Side-chain changes in a nanobody designed against an iron-dependent repressor protein

Target, the iron-dependent repressor N-terminal DNA-binding domain protein from Eubacteriales: MLTYAQKKYLFAIYRLGQTGGVISSSDVSRLVGVSKASTVKMTQRLSDEGYILKEPYGKISLTDAGIKASSALFSSCLILCDFLKNRVGIDEKEADEDAVRIVAQVSENTVDKLVRFALGDAVNA

Starting nanobody: QVQLQESGGGLVQAGGSLRLSCAASGRTLLIVFFGWFRQAPGKEREFVATVTIAIGRAVYADFVKGRFTLSRDNAKNMVYLQMNSLKPEDTAVYYCGALGLSKNPKESRGYDYWGQGTQVTVSS

Structure prediction before any mutation:
């Protein structure tokens, strides 16, 4: 089970991987906005739990489990951010931050129902 | 940007089964829906099934009636359509599509990306 902090790191690693470049711990530290020491500790924990691989020269990659966890979380975040901006009227920066908080800290069942509500009848049978 | 490649089509007898695959590659970050559509000669592309990446719940066209099952493997960027109890009227080219936010995943017109299609032929 992923903690809030672990989800923040997986979000960052997933985003960096989508730009096509090599993912370094320095890039993760910068994107998350934390110290290099904190990044080393958390990436080791994520590696130990099977979500990432630490590769030579400080490179990081997502495992199959890491990709599964991060892609679902990120997709939920996109949907909720759009809902907060366009249906609720929250400004873009605040909506993005709050969508991350919701997805990372709210129970999976509640997030699933919120995402389904935000998508509306497009996903109902 | 996003490339989709279908596979798994072929010739099968009525009552048989096929499993279609769709491999997604490229910049998939903003994709919210994957969909399967089909097109028989002389007809418009028709909705078969769709799934959201976030919640994994599939929605099916009424004609499916439990015969097809959509599943996905996000780690491999793969979407699957298991087709059972196939009928001659299921004969068509099957297309995988990918769609971002703000559009209806049941409508082909709104999809941002399409594969090349895979032929499914069901003989009587």
């Amino acid at each position: 089970m992923l903690t809030y902090a672990q989800k923040k790191y997986l979000f960052a690693i997933y985003r960096l991987g989508q730009t096509g470049g090599v993912i370094s711990s320095s890039d993760v530290s910068r994107l998350v906005g934390v110290s290099k020491a904190s990044t080393v500790k958390m990436t080791q924990r994520l590696s130990d739990e099977g979500y990432i691989l630490k590769e030579p020269y400080g490179k990081i990659s997502l495992t199959d489990a890491g990709i599964k966890a991060s892609s679902a979380l990120f997709s939920s975040c996109l949907i909720l951010c759009d809902f907060l901006k366009n249906r609720v009227g929250i400004d873009e920066k605040e909506a993005d931050e709050d969508a991350v908080r919701i997805v990372a800290q709210v129970s999976e069942n509640t997030v699933d129902k919120l995402v389904r509500f935000a998508l509306g009848d497009a996903v109902n049978a | 940007q996003v490339q989709l490649q279908e596979s798994g089509g072929g010739l099968v007898q009525a009552g048989g089964s096929l499993r279609l695959s769709c491999a997604a590659s490229g910049r998939t970050l903003l994709i919210v829906f994957f969909g399967w559509f089909r097109q028989a000669p002389g007809k418009e592309r028709e909705f078969v099934a769709t799934v959201t990446i976030a919640i994994g719940r599939a929605v099916y066209a009424d004609f499916v009636k439990g015969r097809f099952t959509l599943s996905r493997d996000n780690a491999k960027n793969m979407v699957y359509l298991q087709m059972n109890s196939l009928k001659p009227e299921d004969t068509a080219v099957y297309y995988c599509g990918a769609l971002g936010l703000s559009k209806n995943p049941k409508e082909s017109r709104g999809y941002d990306y399409w594969g090349q299609g895979t032929q499914v032929t069901v003989s009587s």

The site was a largely helical surface of the target, comprising a patch around Tyr14 and Gln18, the stretch from Asp64 to Asp82, and the C-terminal region from Asp112 to Ala125. All structures and outcomes were computed, with binding judged from predicted complexes and never measured. Residues are numbered sequentially along each chain, without an antibody numbering scheme. Each trial changed the nanobody and was compared with the baseline, the best design up to that point. The first baseline was the starting nanobody, which could not be placed reliably on the target.

Trial 1. With S102N in CDR3, the design was predicted to bind more tightly. The model now placed the nanobody at the site, with Asn102 hydrogen-bonded to the target's Asp82. Asparagine reaches farther than serine and its amide can donate a hydrogen bond to a carboxylate, which may have helped anchor the loop. The change entered the baseline.

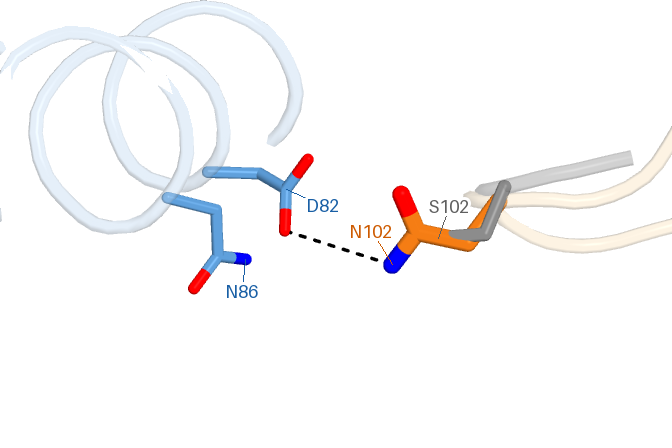
S102N near the target's Asp82 and Asn86, with the old side chain in gray, the new one in orange and target residues in blue. Dashes in these pictures mark polar contacts in a single prediction; the text goes by what most predictions agree on, which may be fewer bonds.

Trial 2. The pair G56D in CDR2 and N104K in CDR3 ranked lower. Neither Gly56 nor Asn104 had been in consistent contact with the target, yet the variant had no dependable binding position. The old contacts offered no explanation, and the effects of the new charges could not be separated. Both changes were dropped.

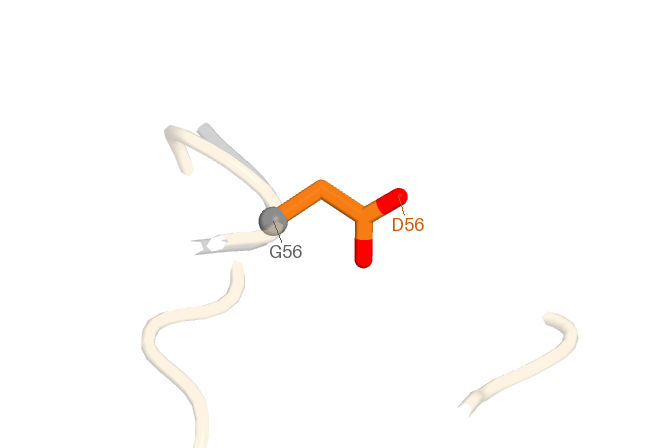
The G56D change, with no target residue close enough to be drawn.

Trial 3. L29M and V32I, both in CDR1, gave a design that ranked higher. Leu29 had lain against the target's Tyr14, Gln18 and Phe74. Met29 kept these partners, reached Arg15 as well, and formed a backbone hydrogen bond to Gln18. Ile32 extended the contact of Val32 with target Ile79 to include Leu78. Longer nonpolar side chains seemed to cover these patches more fully, although neither change was tested alone. Both were carried forward.

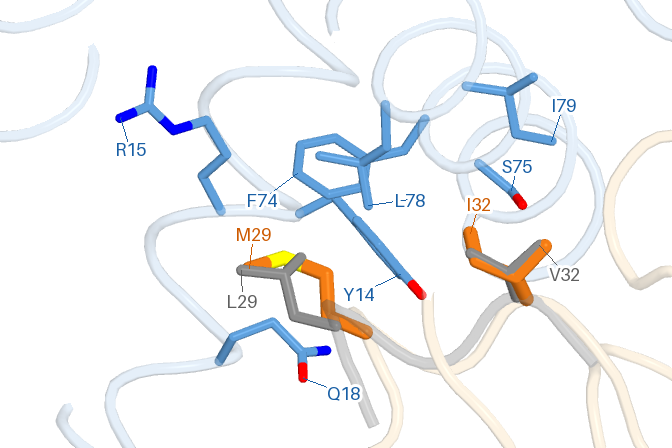
L29M and V32I among the target's Tyr14, Arg15, Gln18, Phe74, Leu78 and Ile79.

Trial 4. Combining M29F in CDR1, T52I and R57T in CDR2, and N102T in CDR3 produced a far lower rank. The variant could not be positioned with confidence. A rigid ring had replaced the flexible Met29 beside the target's Tyr14 and Phe74, and position 102 had lost the amide that bonded to target Asp82. In CDR2, Thr52 had only grazed the target's Leu119 and Val123, while Arg57 had sat near the like-charged target Arg116. Removing that repulsion might have been expected to help, but no individual effect could be read from this combination. The baseline was unchanged.

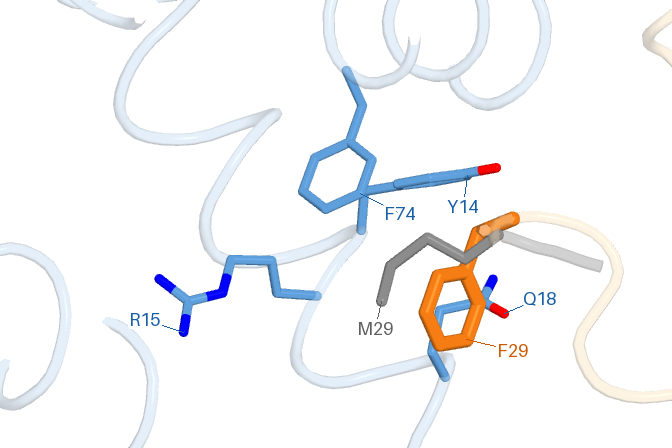
M29F, with the variant laid onto the earlier design's pose, beside the target's Tyr14, Arg15, Gln18 and Phe74.

Trial 5. The design carrying K103R and P105A in CDR3 was predicted to bind much more weakly. Lys103 had made no regular contact, whereas Pro105 had rested on the target's Ala122. Proline both supplies nonpolar surface and restrains the backbone, so its removal may have contributed to the loss of a defined binding position. An effect of the arginine could not be excluded, and neither change was kept.

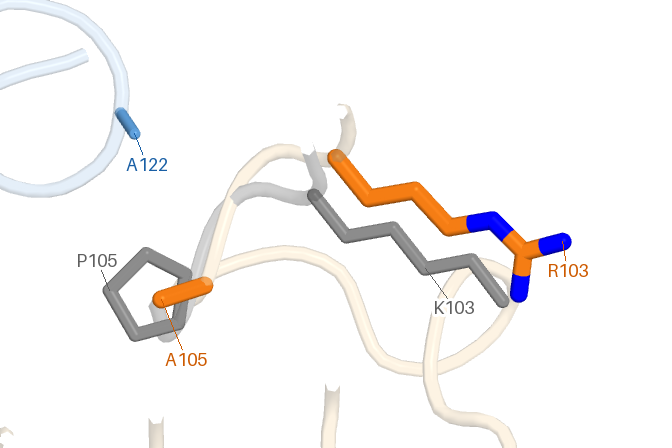
P105A and K103R, shown with the target's Ala122.

Trial 6. L101S, a single change in CDR3, ranked far lower. Leu101 had been seated against the target's Leu78, Ile79 and Asp82, and with serine the model no longer settled on a binding position. A small hydroxyl side chain probably could not replace leucine over this mostly hydrophobic patch. Leu101 was retained.

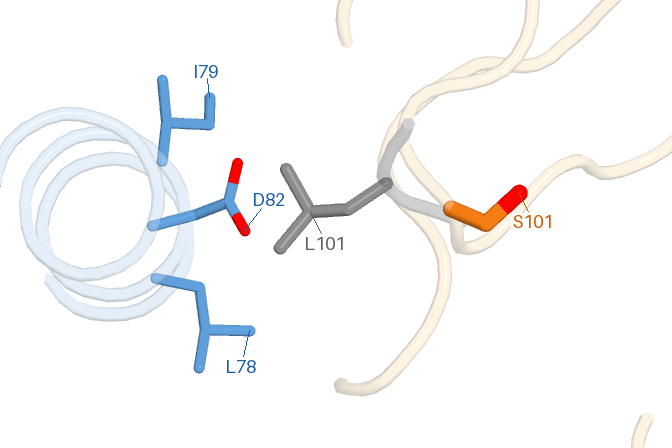
L101S, with the variant superimposed on the earlier design's pose, near the target's Leu78, Ile79 and Asp82.

Trial 7. T52I alone, in CDR2, gave much weaker predicted binding. Thr52 had been in marginal contact with the target's Leu119 and Val123, and the variant had no reliable placement. Isoleucine would ordinarily suit such nonpolar neighbors, so the contacts did not explain the result. In this background, the change was discarded.

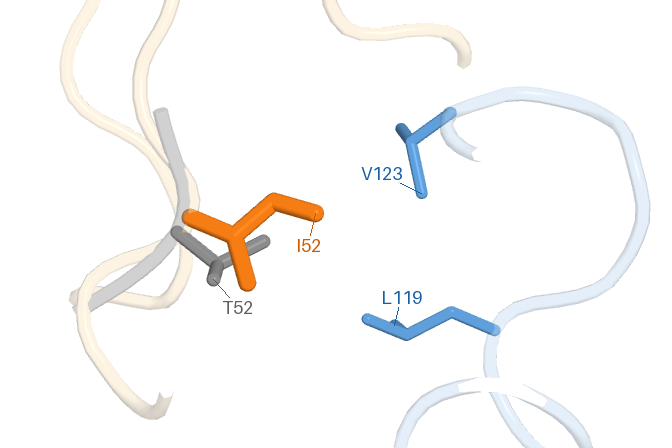
T52I beside the target's Leu119 and Val123.

Trial 8. L30S in CDR1, together with T52I, G56D and R57E in CDR2, was predicted to bind much more tightly. Glu57 formed a salt bridge with the target's Arg116, where Arg57 had brought a like charge. Asp56, replacing a glycine with no consistent partner, lay against target Lys68 and formed a salt bridge with it. Ile52 now sat firmly on the target's Leu119 and Val123, while Ser30 kept only a trace of the contact Leu30 had made with target Leu78.

The nanobody's framework also took part. Its Asn74 gained a backbone hydrogen bond to target Asp64 and contact with Ile67, although its Asp73 came near the like charge of Asp64. Nanobody Ile55 left the target's Asp112 and Val115, and nanobody Val59 left Val123. Charge matching in CDR2 was a plausible source of the gain, but no change was isolated. Since T52I had ranked far lower alone and G56D had been part of a lower-ranked pair, their value apparently depended on the accompanying changes. All four entered the baseline.

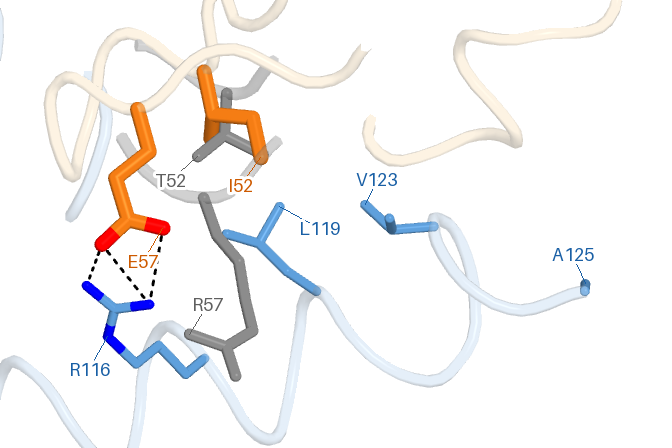
R57E and T52I with the target's Arg116, Leu119, Val123 and Ala125.

Trial 9. A far lower rank followed I31T in CDR1 with S108A in CDR3. Position 31 merely brushed the target's Ser75 before and after, and position 108 had no consistent partner in either form. Elsewhere, nanobody Ile32 gained contact with Ser75, but Asn102 lost the interactions it now made in the baseline: a hydrogen bond to the backbone of target Ala118 and contact with Leu119. The changes may have acted indirectly through loop shape. Neither was kept.

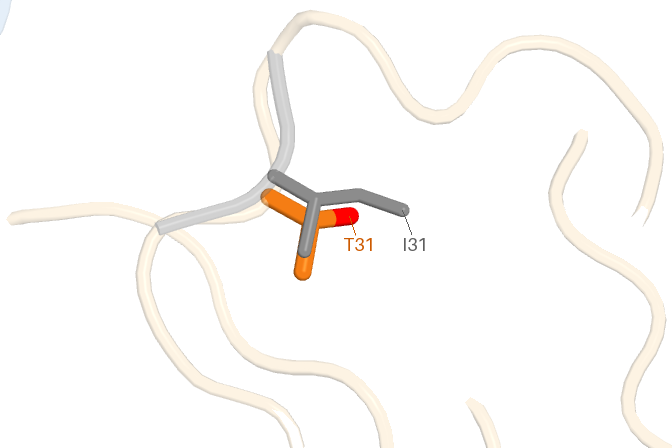
The I31T change, with no target residue near enough to appear.

Trial 10. N104K by itself, in CDR3, ranked lower. Asn104 had lightly touched the target's Ala122 and Ala125, and lysine grazed only Ala122, finding no partner for its charge. Nanobody Asn102 lost its hold on the target's Ala118 and Leu119, and nanobody Phe33 also left Leu119. New contacts from Ile32 and Leu101 to the target's Ser75, Leu78 and Ile79 apparently did not compensate. Asn104 stayed.

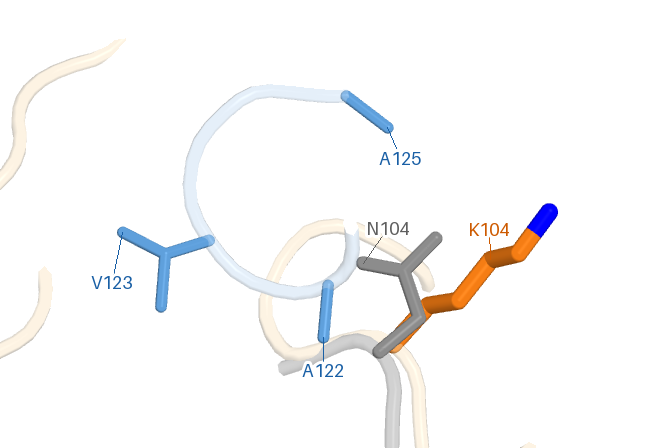
N104K next to the target's Ala122, Val123 and Ala125.

Trial 11. With only I31T in CDR1, the design was predicted to bind more weakly. Threonine, like isoleucine, scarcely reached the target's Ser75. Nanobody Ile32 and Leu101 gained contacts as in trial 10, but Phe33 and Ile52 left target Leu119, and Asn102 lost its bond to target Ala118. Ile31 may therefore have supported the arrangement of the loops. The drop was smaller than in trial 9, suggesting that S108A had added to the loss there. The baseline stood.

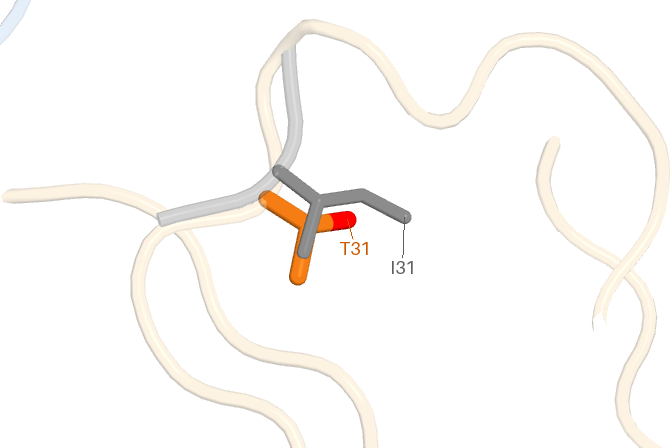
I31T, shown without target residues because none lies close enough.

Trial 12. N104F in CDR3 ranked below the baseline. The ring made no consistent contact, giving up even the light touch of Asn104 on the target's Ala122 and Ala125. Nanobody Ile55 gained contact with target Val115, and Leu101 with target Leu78, but Asn102 again parted from the target's Ala118 and Leu119. As with lysine, a larger residue here seemed to disturb the nearby part of the loop. The change was dropped.

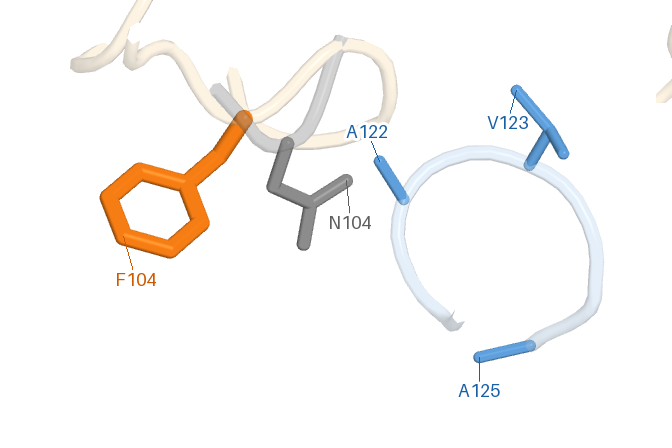
N104F in the vicinity of the target's Ala122, Val123 and Ala125.

Trial 13. Predicted binding was weaker with N104K and P105A together in CDR3. Lys104 now rested on the target's Ala125, and Ala105 exchanged the proline's contact with target Ala122 and Val123 for a main-chain hydrogen bond with Ala122. However, nanobody Phe33 and Ile52 left target Leu119, and Asn102 lost its bond to target Ala118. The new contacts at the target's C-terminus appeared not to make up for these losses. Because N104K also ranked lower alone, the part played by P105A remained unclear. Neither was adopted.

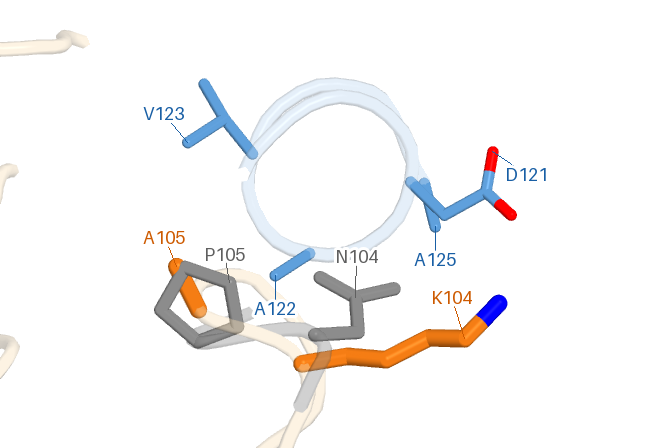
N104K and P105A alongside the target's Asp121, Ala122, Val123 and Ala125.

Trial 14. K103R with N104K, both in CDR3, ranked lower. Arg103 formed a salt bridge with the target's Asp82, whereas Lys103 had only skimmed target Ala122. Lys104 made slight contact with Ala122, and nanobody Asn102 lost its interactions with the target's Ala118 and Leu119. An added salt bridge was thus not enough to lift a design carrying Lys104 above the baseline, which was retained.

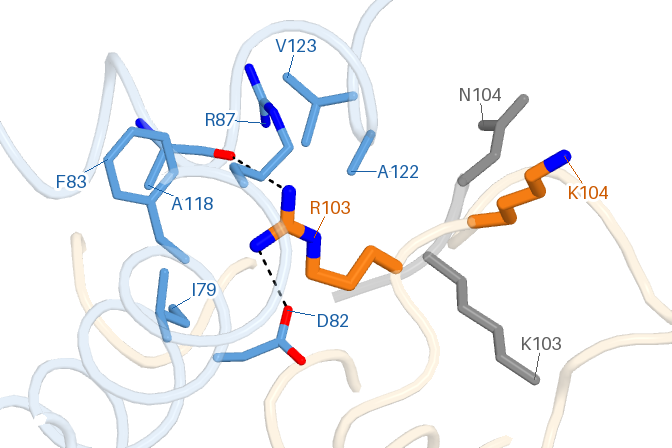
K103R and N104K with target residues including Asp82, Ala118, Ala122 and Val123.

Trial 15. The set R27N in CDR1, I53L in CDR2, and N102V and N104L in CDR3 was predicted to bind far more weakly. Position 27 stayed in faint contact with the target's Gln18. Ile53 had fitted against target Ser71 and Ser75, but leucine only grazed Ala72 and Ser75. Val102 touched the target's Ile79, Asp82 and Leu119, yet its side chain could not replace the hydrogen bond to Ala118, and Leu104 found no regular partner. Nanobody Lys106 gained a hydrogen bond to the backbone of target Val123, while Met29 lost its backbone bond to Gln18. Several losses could have contributed, and the whole set was discarded.

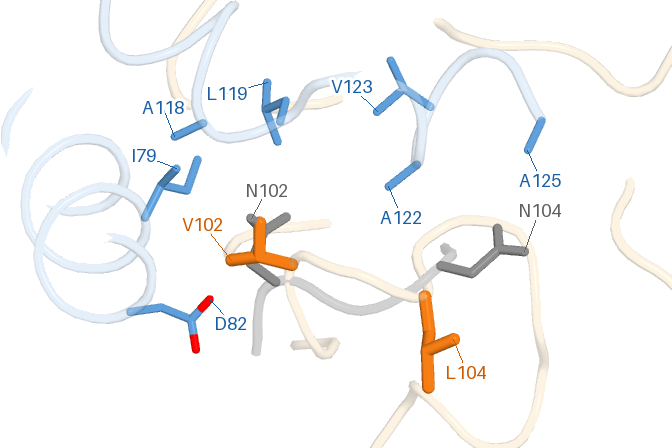
N102V and N104L among the target's Ile79, Asp82, Ala118, Leu119, Ala122 and Val123.

Trial 16. The single CDR2 change I53S ranked far lower. Serine formed a hydrogen bond to the target's Ser75 in place of the isoleucine's close fit against Ser71 and Ser75. Nanobody Asn74 gained a hydrogen bond to target Ser71, and Leu101 gained contact with target Ile79 and Asp82. In CDR1, however, Thr28 and Met29 lost their backbone bonds to target Gln18, and Met29 left Arg15. Together with the looser contact of leucine in trial 15, this suggested that the shape of isoleucine helped seat the nanobody, even against polar residues. Ile53 was retained.

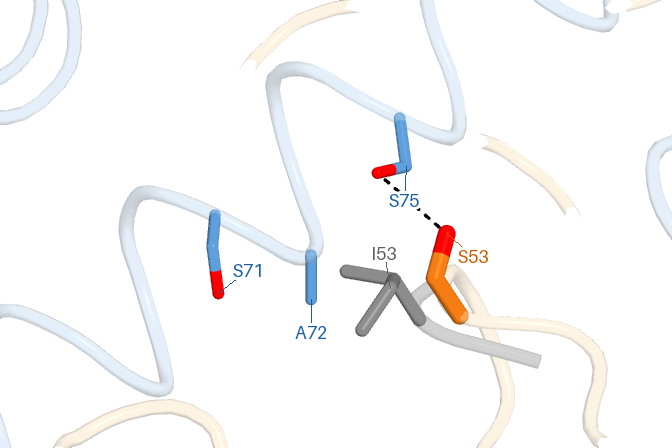
I53S beside the target's Ser71, Ala72 and Ser75.

Trial 17. I55V in CDR2 led to weaker predicted binding. Valine kept the isoleucine's contact with the target's Arg116 and added Val115, and nanobody Ile32 and Leu101 gained contacts as in trial 10. Nanobody Ile52, however, left target Leu119, and Asn102 lost both Ala118 and Leu119. The shorter side chain may have shifted the nanobody along the target's C-terminal helix. The change was not kept.

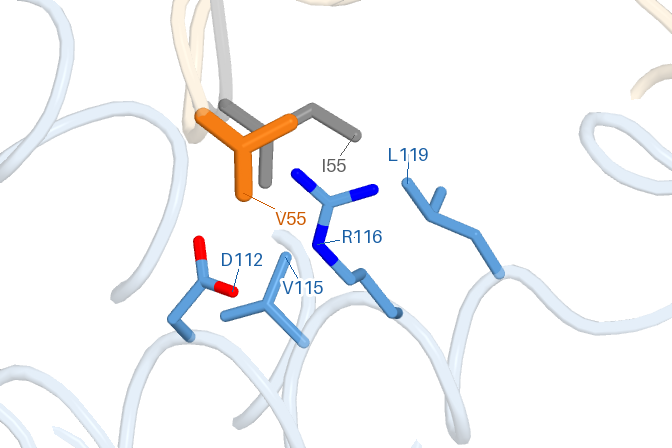
I55V with the target's Asp112, Val115, Arg116 and Leu119.

The best design overall was that of trial 8, which carried L29M, L30S, V32I, T52I, G56D, R57E and S102N. It ranked far higher than the starting nanobody, and its interface was predicted with confidence.

Final nanobody: QVQLQESGGGLVQAGGSLRLSCAASGRTMSIIFFGWFRQAPGKEREFVATVIIAIDEAVYADFVKGRFTLSRDNAKNMVYLQMNSLKPEDTAVYYCGALGLNKNPKESRGYDYWGQGTQVTVSS

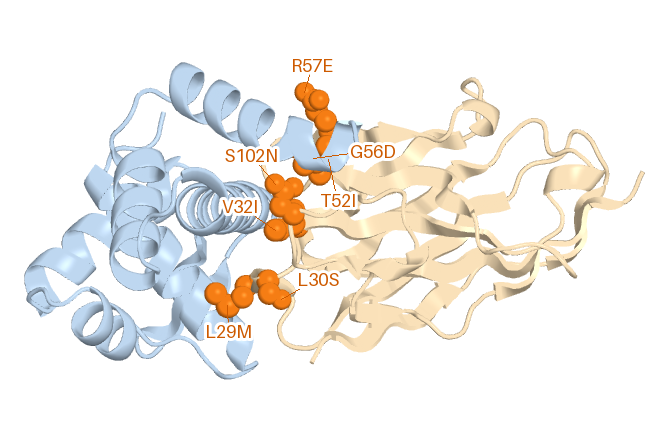
The whole final complex, with the target in pale blue, the nanobody in pale orange and side chains that differ from the start as orange spheres.

For this target, the predictions favored nonpolar contact along the helices, supported by matched charges. In CDR1, flexible Met29 covered the target's Tyr14, Arg15 and Phe74, Thr28 and Met29 hydrogen-bonded to its Gln18, and Ile32 covered its Leu78 and Ile79. In CDR2, they favored isoleucine at 53 against target Ser71 and Ser75, isoleucine at 55 against target Arg116, and acidic residues at 56 and 57 facing target Lys68 and Arg116. Those acids were favored as part of a set with Ser30 and Ile52. Framework residues Asn74 and Ala75 added backbone hydrogen bonds to target Asp64.

The target's C-terminal helix called for nonpolar partners, with nanobody Phe33 and Ile52 on Leu119 and Val123, and Pro105 on Ala122 and Val123. It also suited an amide at position 102, whose bond to the backbone of target Ala118 was missing from most of the later, lower-ranked variants. The predictions disfavored smaller side chains at nanobody positions 31, 53 and 55, serine at 101 in the earlier background where it was tried, and lysine or phenylalanine at 104. They also argued against gaining a hydrogen bond or salt bridge at the expense of established contacts around the target's Gln18, Ala118 and Leu119.